Designing a minibinder against a Deinococcus DUF5615 protein

The target was a DUF5615 domain-containing protein from Deinococcus.

Target sequence: MNPHGYLLDENLSPRLRLGFAEEWRVVHARELGDQPTDLALWEYARAERLVLVTKDADFTDMALLQGHPPPWVVRLHCGNLRARDMRLFLEAHWQTVEARLPECGVINVYPDRVEGLILAAGP

Starting binder sequence: RRYMIILRFFETGRSIKYYIIYVEKDGDRVKVKVYREGGDEEEVLELSEEEFIEFIRRLMEEAREEAAQ

Predicted starting complex, target first:
């Protein structure tokens, strides 16, 4: 089952929406309130079948403990980049990320590689 | 509750190394069985949720180091 769109975490610029194809739904965390909790973002992404894009390990922890999408989690291991560098970082890797959705429930994006975790029901 | 985690590395869209981790969660206790590609070593652990998260992180670091070889 393919994700329906993306949810950008609070510490990502809303302007990153412009790098996504127009048909994708892209929601920014501030749209859910002033300071939504991680649980609130998680539950929204789960209910709306979204990919959580984040720099925070807490969402990957939640995915590991839940053991299945939705939500899917893309974690960016890029530190604090200026807007132009963030855009270039995403442009360099996003085709690979998209190719691994919906198969991978967690995708880790580093400057030099992409790692994926498949979360599947057990026997 | 049972599930499995398959760790894969991607650069051009093909995995070159993987671990299979079978997970059985019972409340806050997490039982894991780890199968490593190319090895006969199986590891059976009973972990707290926090220990489980750290264990997966350690496995990812191990796999990353081996992929860099």
């Amino acid at each position: 089952m393919n994700p329906h769109g993306y949810l950008l975490d609070e510490n990502l610029s809303p302007r990153l929406r412009l790098g996504f194809a127009e048909e994708w739904r892209v929601v920014h965390a501030r749209e859910l309130g002033d300071q939504p909790t991680d649980l609130a973002l998680w539950e929204y992404a789960r209910a709306e079948r979204l990919v959580l894009v984040t720099k925070d390990a807490d969402f990957t922890d939640m995915a590991l403990l839940q053991g299945h999408p939705p939500p899917w989690v893309v974690r960016l291991h890029c530190g604090n980049l200026r807007a132009r560098d963030m855009r270039l970082f995403l442009e360099a890797h996003w085709q690979t990320v998209e190719a691994r959705l919906p198969e991978c429930g967690v995708i880790n994006v580093y400057p030099d590689r992409v790692e994926g975790l498949i979360l599947a029901a057990g026997p | 509750r049972r599930y499995m985690i398959i760790l894969r590395f991607f650069e051009t869209g093909r995995s070159i190394k993987y671990y299979i981790i079978y997970v059985e969660k019972d409340g806050d206790r997490v039982k894991v069985k780890v199968y490593r590609e190319g090895g006969d070593e199986e590891e059976v652990l009973e972990l707290s949720e926090e220990e489980f998260i750290e264990f997966i992180r350690r496995l990812m670091e191990e796999a990353r180091e081996e992929a860099a070889q």

All structures and outcomes described here were predicted by computation, and none was measured in an experiment.

Design 1 made the change F52H in the binder's helix, where phenylalanine had rested against the target's L64 and L65. Computed binding went down sharply, and the starting sequence remained the baseline. The complex could no longer be modelled with confidence. Histidine is smaller and more polar than phenylalanine and was probably a poor partner for these leucines.

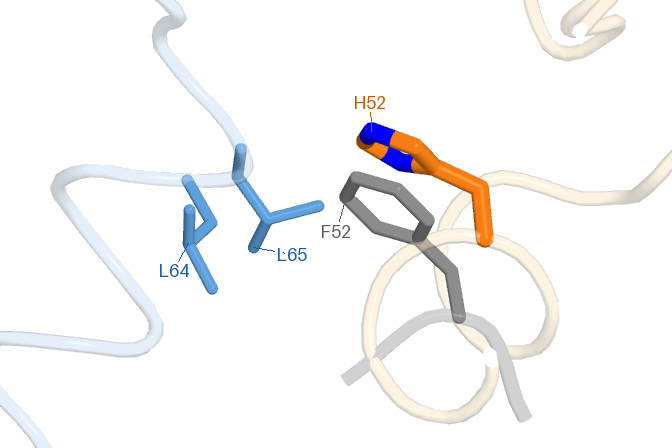
F52H beside target L64 and L65, with the old side chain gray, the new one orange and target residues blue. Each close-up shows one of several predicted models, with close polar atoms joined by dashes; the discussion ignores those that don't recur across predictions.

Design 2 combined R8K, F10W and I53V. In the binder's first strand, R8 had paired through its backbone with target G116, and F10 had paired with V114 while lying against R100, C104 and V114 through G116. The helical I53 had touched target D61, L64 and L65. The design ranked neither better nor worse and was not kept. K8 gained a salt bridge to target E103 and contact with I118, while W10 and V53 retained most of the old contacts. These conservative replacements appeared to be tolerated as a group.

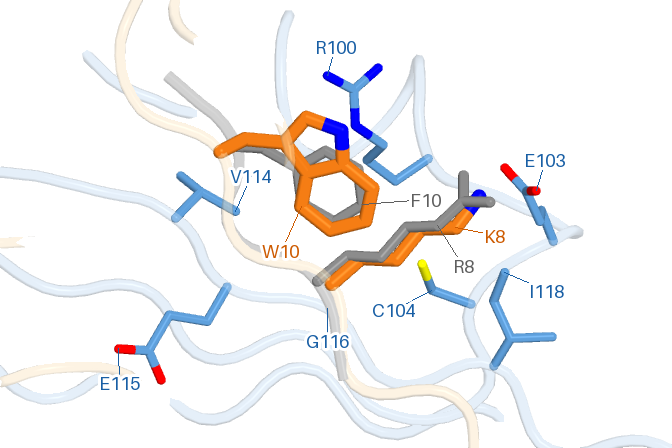
F10W and R8K near target R100, E103, C104, V114 to G116 and I118.

Design 3 introduced F10Y, E49N, I53L and M60R. Binder F10 had covered the patch around target R100 and V114, while in the helix E49 had touched target L65, I53 had touched D61, L64 and L65, and M60 had met L117. Computed binding went up, and all four changes entered the baseline. Y10 kept its backbone pairing, and N49 and L53 kept their predecessors' partners. R60 formed a hydrogen bond to target Y110 and a salt bridge to E115. A long, positive side chain plausibly suited this polar site, although its contribution was not separated from the others.

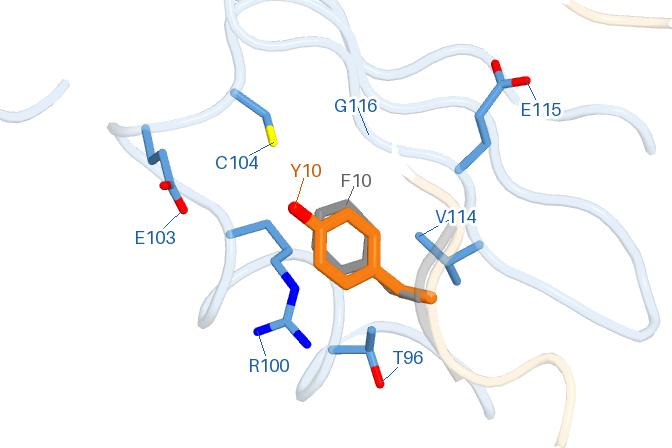
F10Y among target T96, R100, E103, C104 and V114 to G116.

Design 4 carried M4L, K25I, N49A and L53W. Binder M4 had paired with target A120 and touched P123. K25, in the binder's second strand, had met target L65, as had N49, and L53 had lain against D61, L64 and L65. The set was computed to be strongly unfavorable and was dropped. No reliable binding arrangement emerged. Tryptophan may have crowded the target's helix, but any of the changes could have contributed.

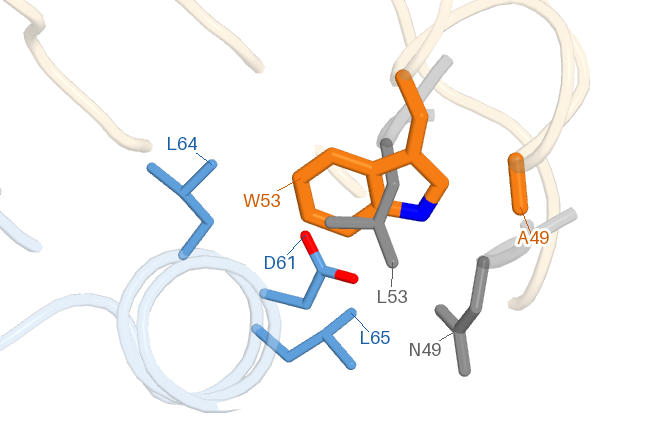
L53W and N49A beside target D61, L64 and L65.

Design 5 altered the first strand with R1Q, I6E and R8W. Binder R1 had hydrogen-bonded to the backbone of target Q66, I6 had paired with and leaned on I118, and R8 had paired with G116. This design ranked better and became the baseline. Those hydrogen bonds all survived, and W8 joined E6 against target I118. Elsewhere, binder M4 settled against target A120, E11 formed a salt bridge with R113, and R60 hydrogen-bonded to N108. Covering an isoleucine with a broad ring may have helped, though the gain belonged to the three changes together.

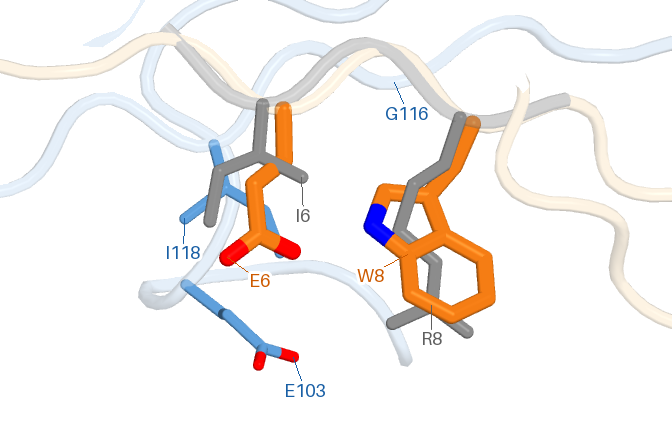
R8W and I6E near target E103, G116 and I118.

Design 6 made the change A68D near the binder's C terminus, where alanine had only grazed target R113. Computed binding held steady, and so did the baseline. D68 formed a salt bridge with R113 but also approached the target's negatively charged D112, so attraction and repulsion may have cancelled.

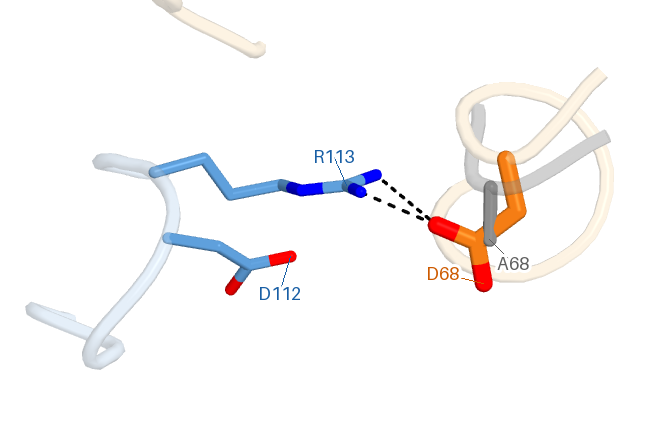
A68D beside target D112 and R113.

Design 7 tested R60N. The binder's arginine had hydrogen-bonded to target N108 and Y110 and formed a salt bridge with E115, despite lying near the positive R75. The change was computed to be unfavorable and was not adopted. N60 made no lasting contact with the target, and although binder R64 took up a salt bridge with E115, its bridge to D112 disappeared, as did that from binder E11 to R113. Asparagine probably lacked both the reach and the charge for this site.

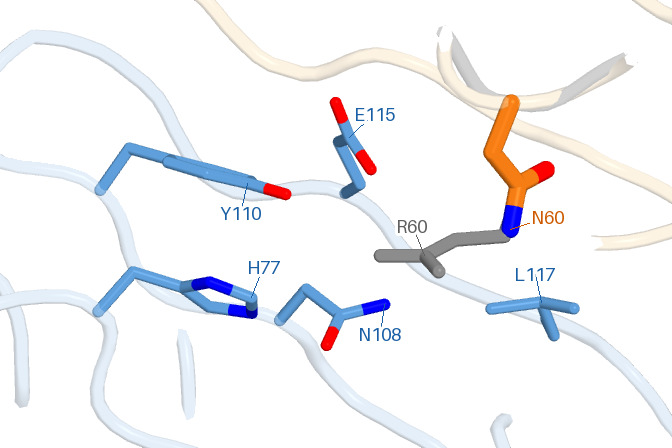
R60N near target H77, N108, Y110, E115 and L117.

Design 8 combined R2L, N49W and F52I. Binder R2 had paired through its backbone with target G122, N49 had touched L65, and F52 had covered L64 and L65. It ranked far worse than the baseline and was discarded, with no dependable model of the complex. Losing the phenylalanine ring was a plausible cause given design 1, but the other changes could not be excluded.

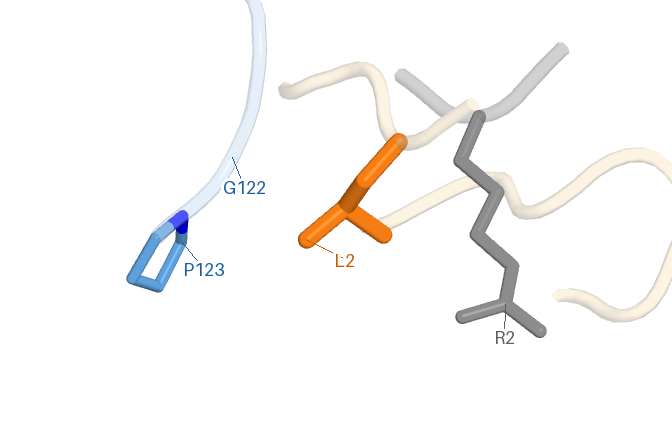
R2L beside target G122 and P123.

Design 9 brought together E6D, N49F, R60A and R64K. Binder E6 had lain against target I118 and N49 against L65. R60 had engaged target N108, Y110 and E115, while R64 had touched Y110 and formed a salt bridge with D112. Computed binding went down steeply, leaving the baseline in place. D6 retained its contacts and F49 reached both target L64 and L65, but binder F52 lost L64. A60 scarcely reached target E115, and K64 sat near the like-charged R113. The loss of the arginines' polar interactions probably contributed.

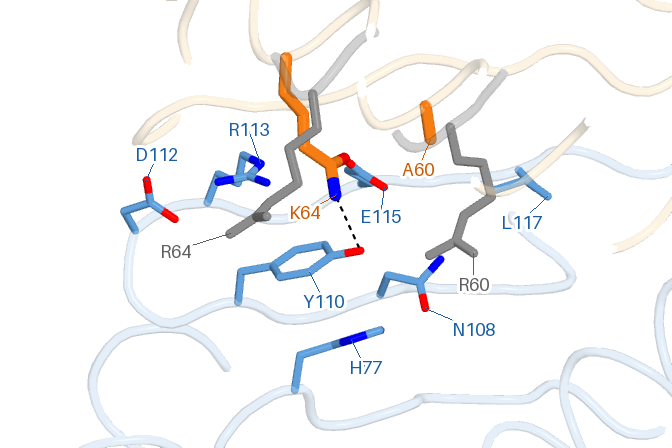
R60A and R64K near target H77, N108, Y110, D112, R113, E115 and L117.

Design 10 made the change Y10D. The binder's tyrosine had spread over target T96, R100, V114 and G116 while pairing with the V114 backbone. The result ranked worse, so tyrosine stayed. D10 preserved the pairing and the T96 contact and made a salt bridge with R100, but gave up the remaining packing. Broad coverage by a ring seemed to be worth more here than a complementary charge.

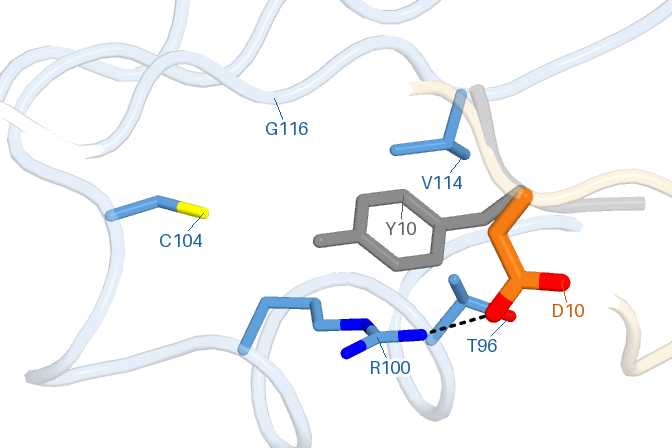
Y10D among target T96, R100, C104, V114 and G116.

Design 11 shortened the binder's first residue with Q1N. Glutamine had hydrogen-bonded to the backbone of target Q66. Computed binding was essentially unchanged, and the baseline was retained. N1 made only glancing contact with Q66, suggesting that this terminal hydrogen bond mattered little.

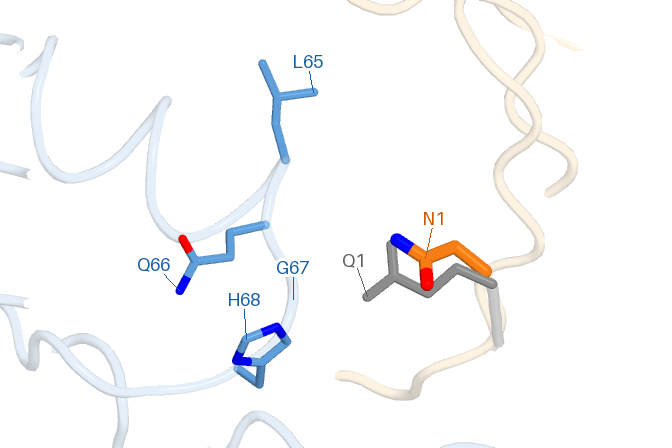
Q1N near target L65, Q66, G67 and H68.

Design 12 comprised I5Y, E6M, E11D and F52I. Binder I5 had nestled against target L117 and L119, E6 had met I118, E11 had formed a salt bridge with R113, and F52 had covered L64 and L65. The combination was computed to be highly unfavorable and was set aside. The binder's placement became uncertain. A bulky tyrosine at position 5 and the missing ring at position 52 could each have disturbed the nonpolar packing, but neither was isolated.

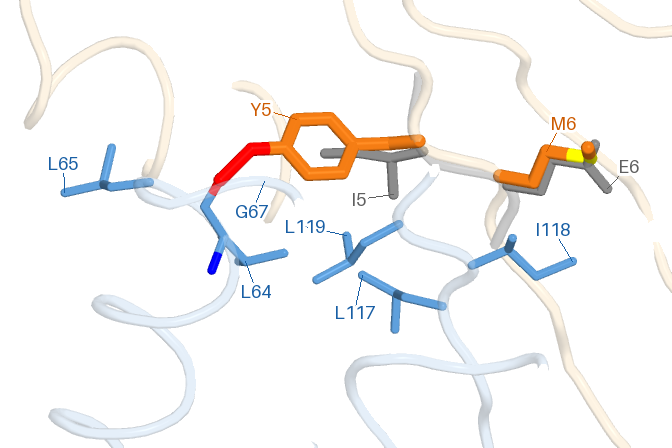
I5Y and E6M near target L64, L65, G67 and L117 to L119.

Design 13 introduced Y3R, E6L, Y10H and K25L. Binder Y3 had hydrogen-bonded to the backbone of target L64 and touched G67, E6 had met I118, Y10 had covered the R100 and V114 patch, and K25 had touched L65. Computed binding went down a long way, and none of the changes was kept. R3 bonded to the target's Q66 backbone instead, and L6 preserved the old contacts. H10 only brushed target R113 and V114, losing the backbone pairing, and L25 hardly reached L65. The loosened grip at position 10 was one likely contributor.

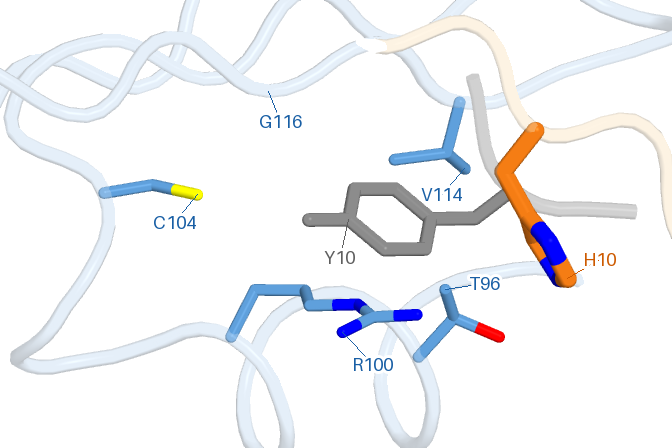
Y10H among target T96, R100, C104, V114 and G116.

Design 14 tested F9I in the binder's first strand, where phenylalanine had lain against target R113 and E115. It ranked better, and I9 joined the baseline. Isoleucine touched only R113, while binder L7 lost contact with target E115 and binder R64 lost its salt bridge to D112. The contacts did not explain the gain, although isoleucine's general preference for strands may have played a part.

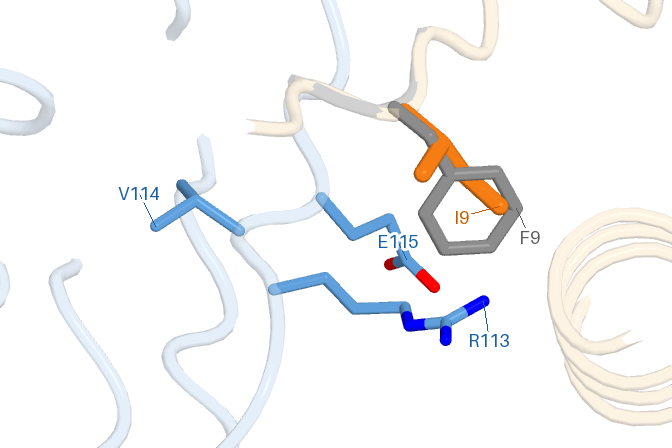
F9I beside target R113, V114 and E115.

Design 15 removed a charge with E11Q. The binder's glutamate had formed a salt bridge with target R113. The change was computed to be about neutral and was not carried forward. Q11 still rested against R113, though binder Y10 lost contact with target E115 and binder A67 lost a backbone hydrogen bond to R113. The salt bridge appeared to be dispensable.

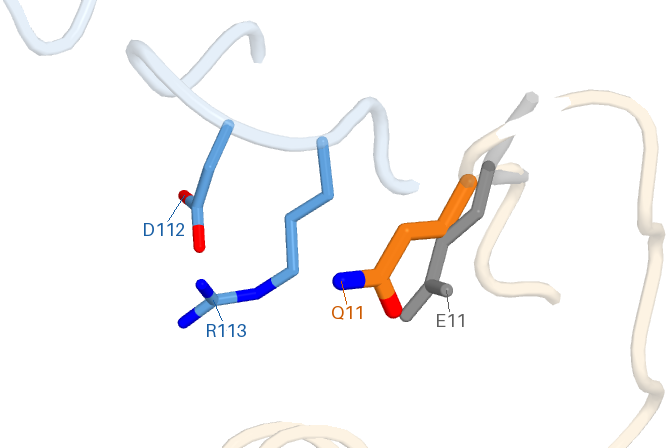
E11Q beside target D112 and R113.

Design 16 joined E11Q with N49V and A68D. Binder E11 had bridged to target R113, N49 had touched L65, and A68 had grazed R113. The design ranked level with the baseline and did not replace it. Q11 and D68 behaved as they had separately, and V49 stayed against target L65. Position 49 therefore seemed to accept a small nonpolar residue as well as a polar one.

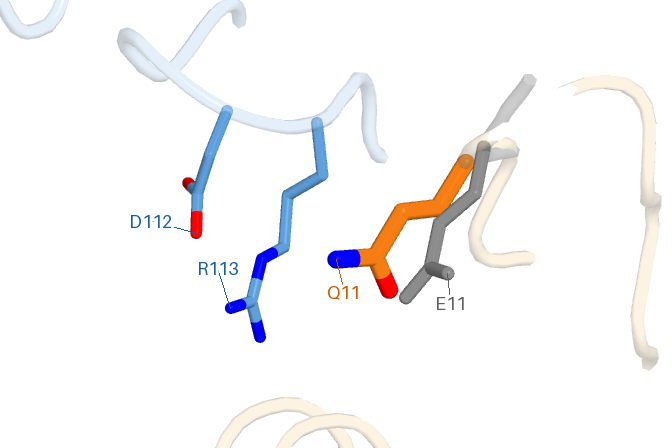
E11Q, from the combined design, beside target D112 and R113.

Design 17 made the change I56M in the binder's helix, where isoleucine had touched target L64. Computed binding hardly moved, and I56 was kept. Methionine met the same leucine, suggesting that either nonpolar shape could serve.

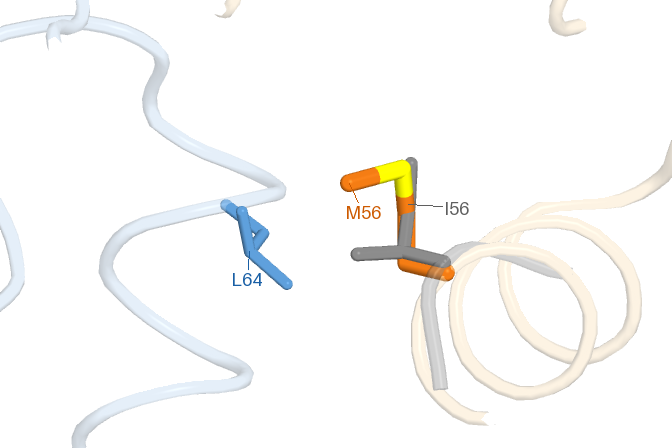
I56M beside target L64.

Design 18 combined I5L, L53H, R64W and A68Y. Binder I5 had touched target L117 and L119, L53 had met D61, L64 and L65, R64 had hydrogen-bonded to Y110, and A68 had grazed R113. These changes ranked much worse and were dropped. L5 lost target L117, W64 left Y110 for D112 and R113, and Y68 made only slight contact with D112. H53 kept the old partners, but binder F52 lost target L65. Poorer packing around the leucines and the missing hydrogen bond may both have mattered.

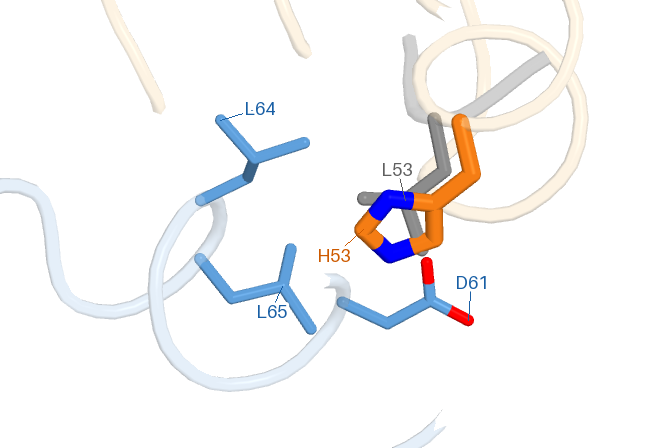
L53H beside target D61, L64 and L65.

Design 19 carried Q1H, E6Q and R60H. Binder Q1 had bonded to the backbone of target Q66, E6 had met I118, and R60 had engaged N108, Y110 and E115. Computed binding went down markedly, and the baseline stood. H1 and Q6 preserved their contacts, whereas H60 lay against target L117 without any of arginine's polar bonds. That loss was the likeliest cause, in line with design 7, although it was not tested alone.

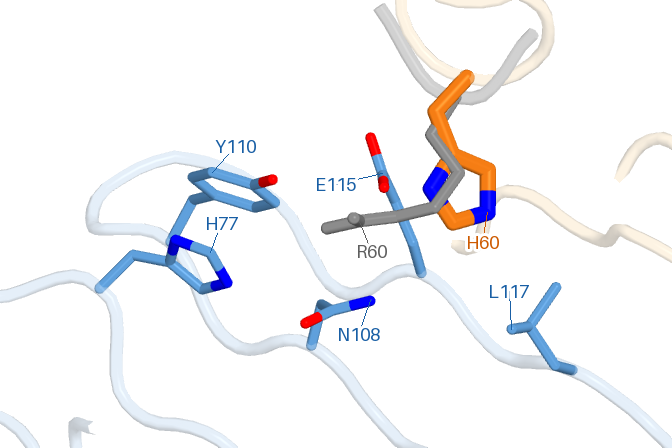
R60H near target H77, N108, Y110, E115 and L117.

The best overall was design 14, which ranked far better than the starting binder and had a confidently predicted interface. It contained R1Q, I6E, R8W, F9I, F10Y, E49N, I53L and M60R.

Final binder sequence: QRYMIELWIYETGRSIKYYIIYVEKDGDRVKVKVYREGGDEEEVLELSNEEFLEFIRRLREEAREEAAQ

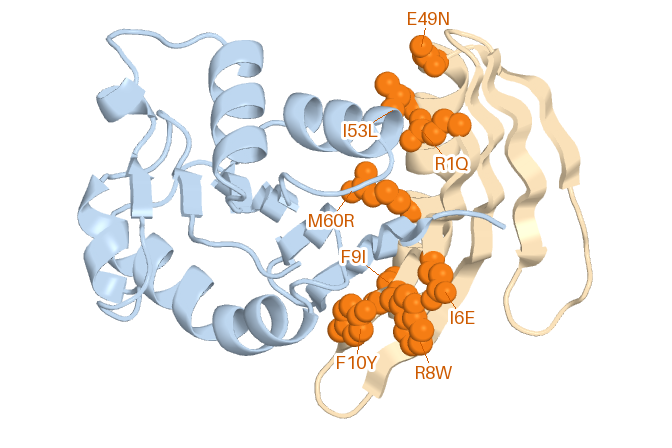
The final complex, with the target pale blue, the binder pale orange and side chains that differ from the start shown as orange spheres.

The predictions favored a binder whose first strand paired through positions 2, 4, 6, 8 and 10 with the target's backbone from G122 back to V114. Along that strand, they favored a large aromatic residue at position 10 over target R100 and V114, and isoleucine over phenylalanine at position 9. The best design also placed I5 and L7 against target L117 and W8 against I118, although these were not tested singly. In the binder's helix, the preferred arrangement covered target L64 and L65 with F52 and medium-sized nonpolar residues at positions 53 and 56, while R60 supplied the length and positive charge to engage target N108, Y110 and E115.

The clearest changes to avoid were histidine at binder position 52, aspartate at position 10 and asparagine at position 60. More broadly, every design that replaced F52 or R60 ranked worse. The changes tested alone at positions 1, 11 and 68 made little difference, and the predictions gave no reason to pursue salt bridges with target R113.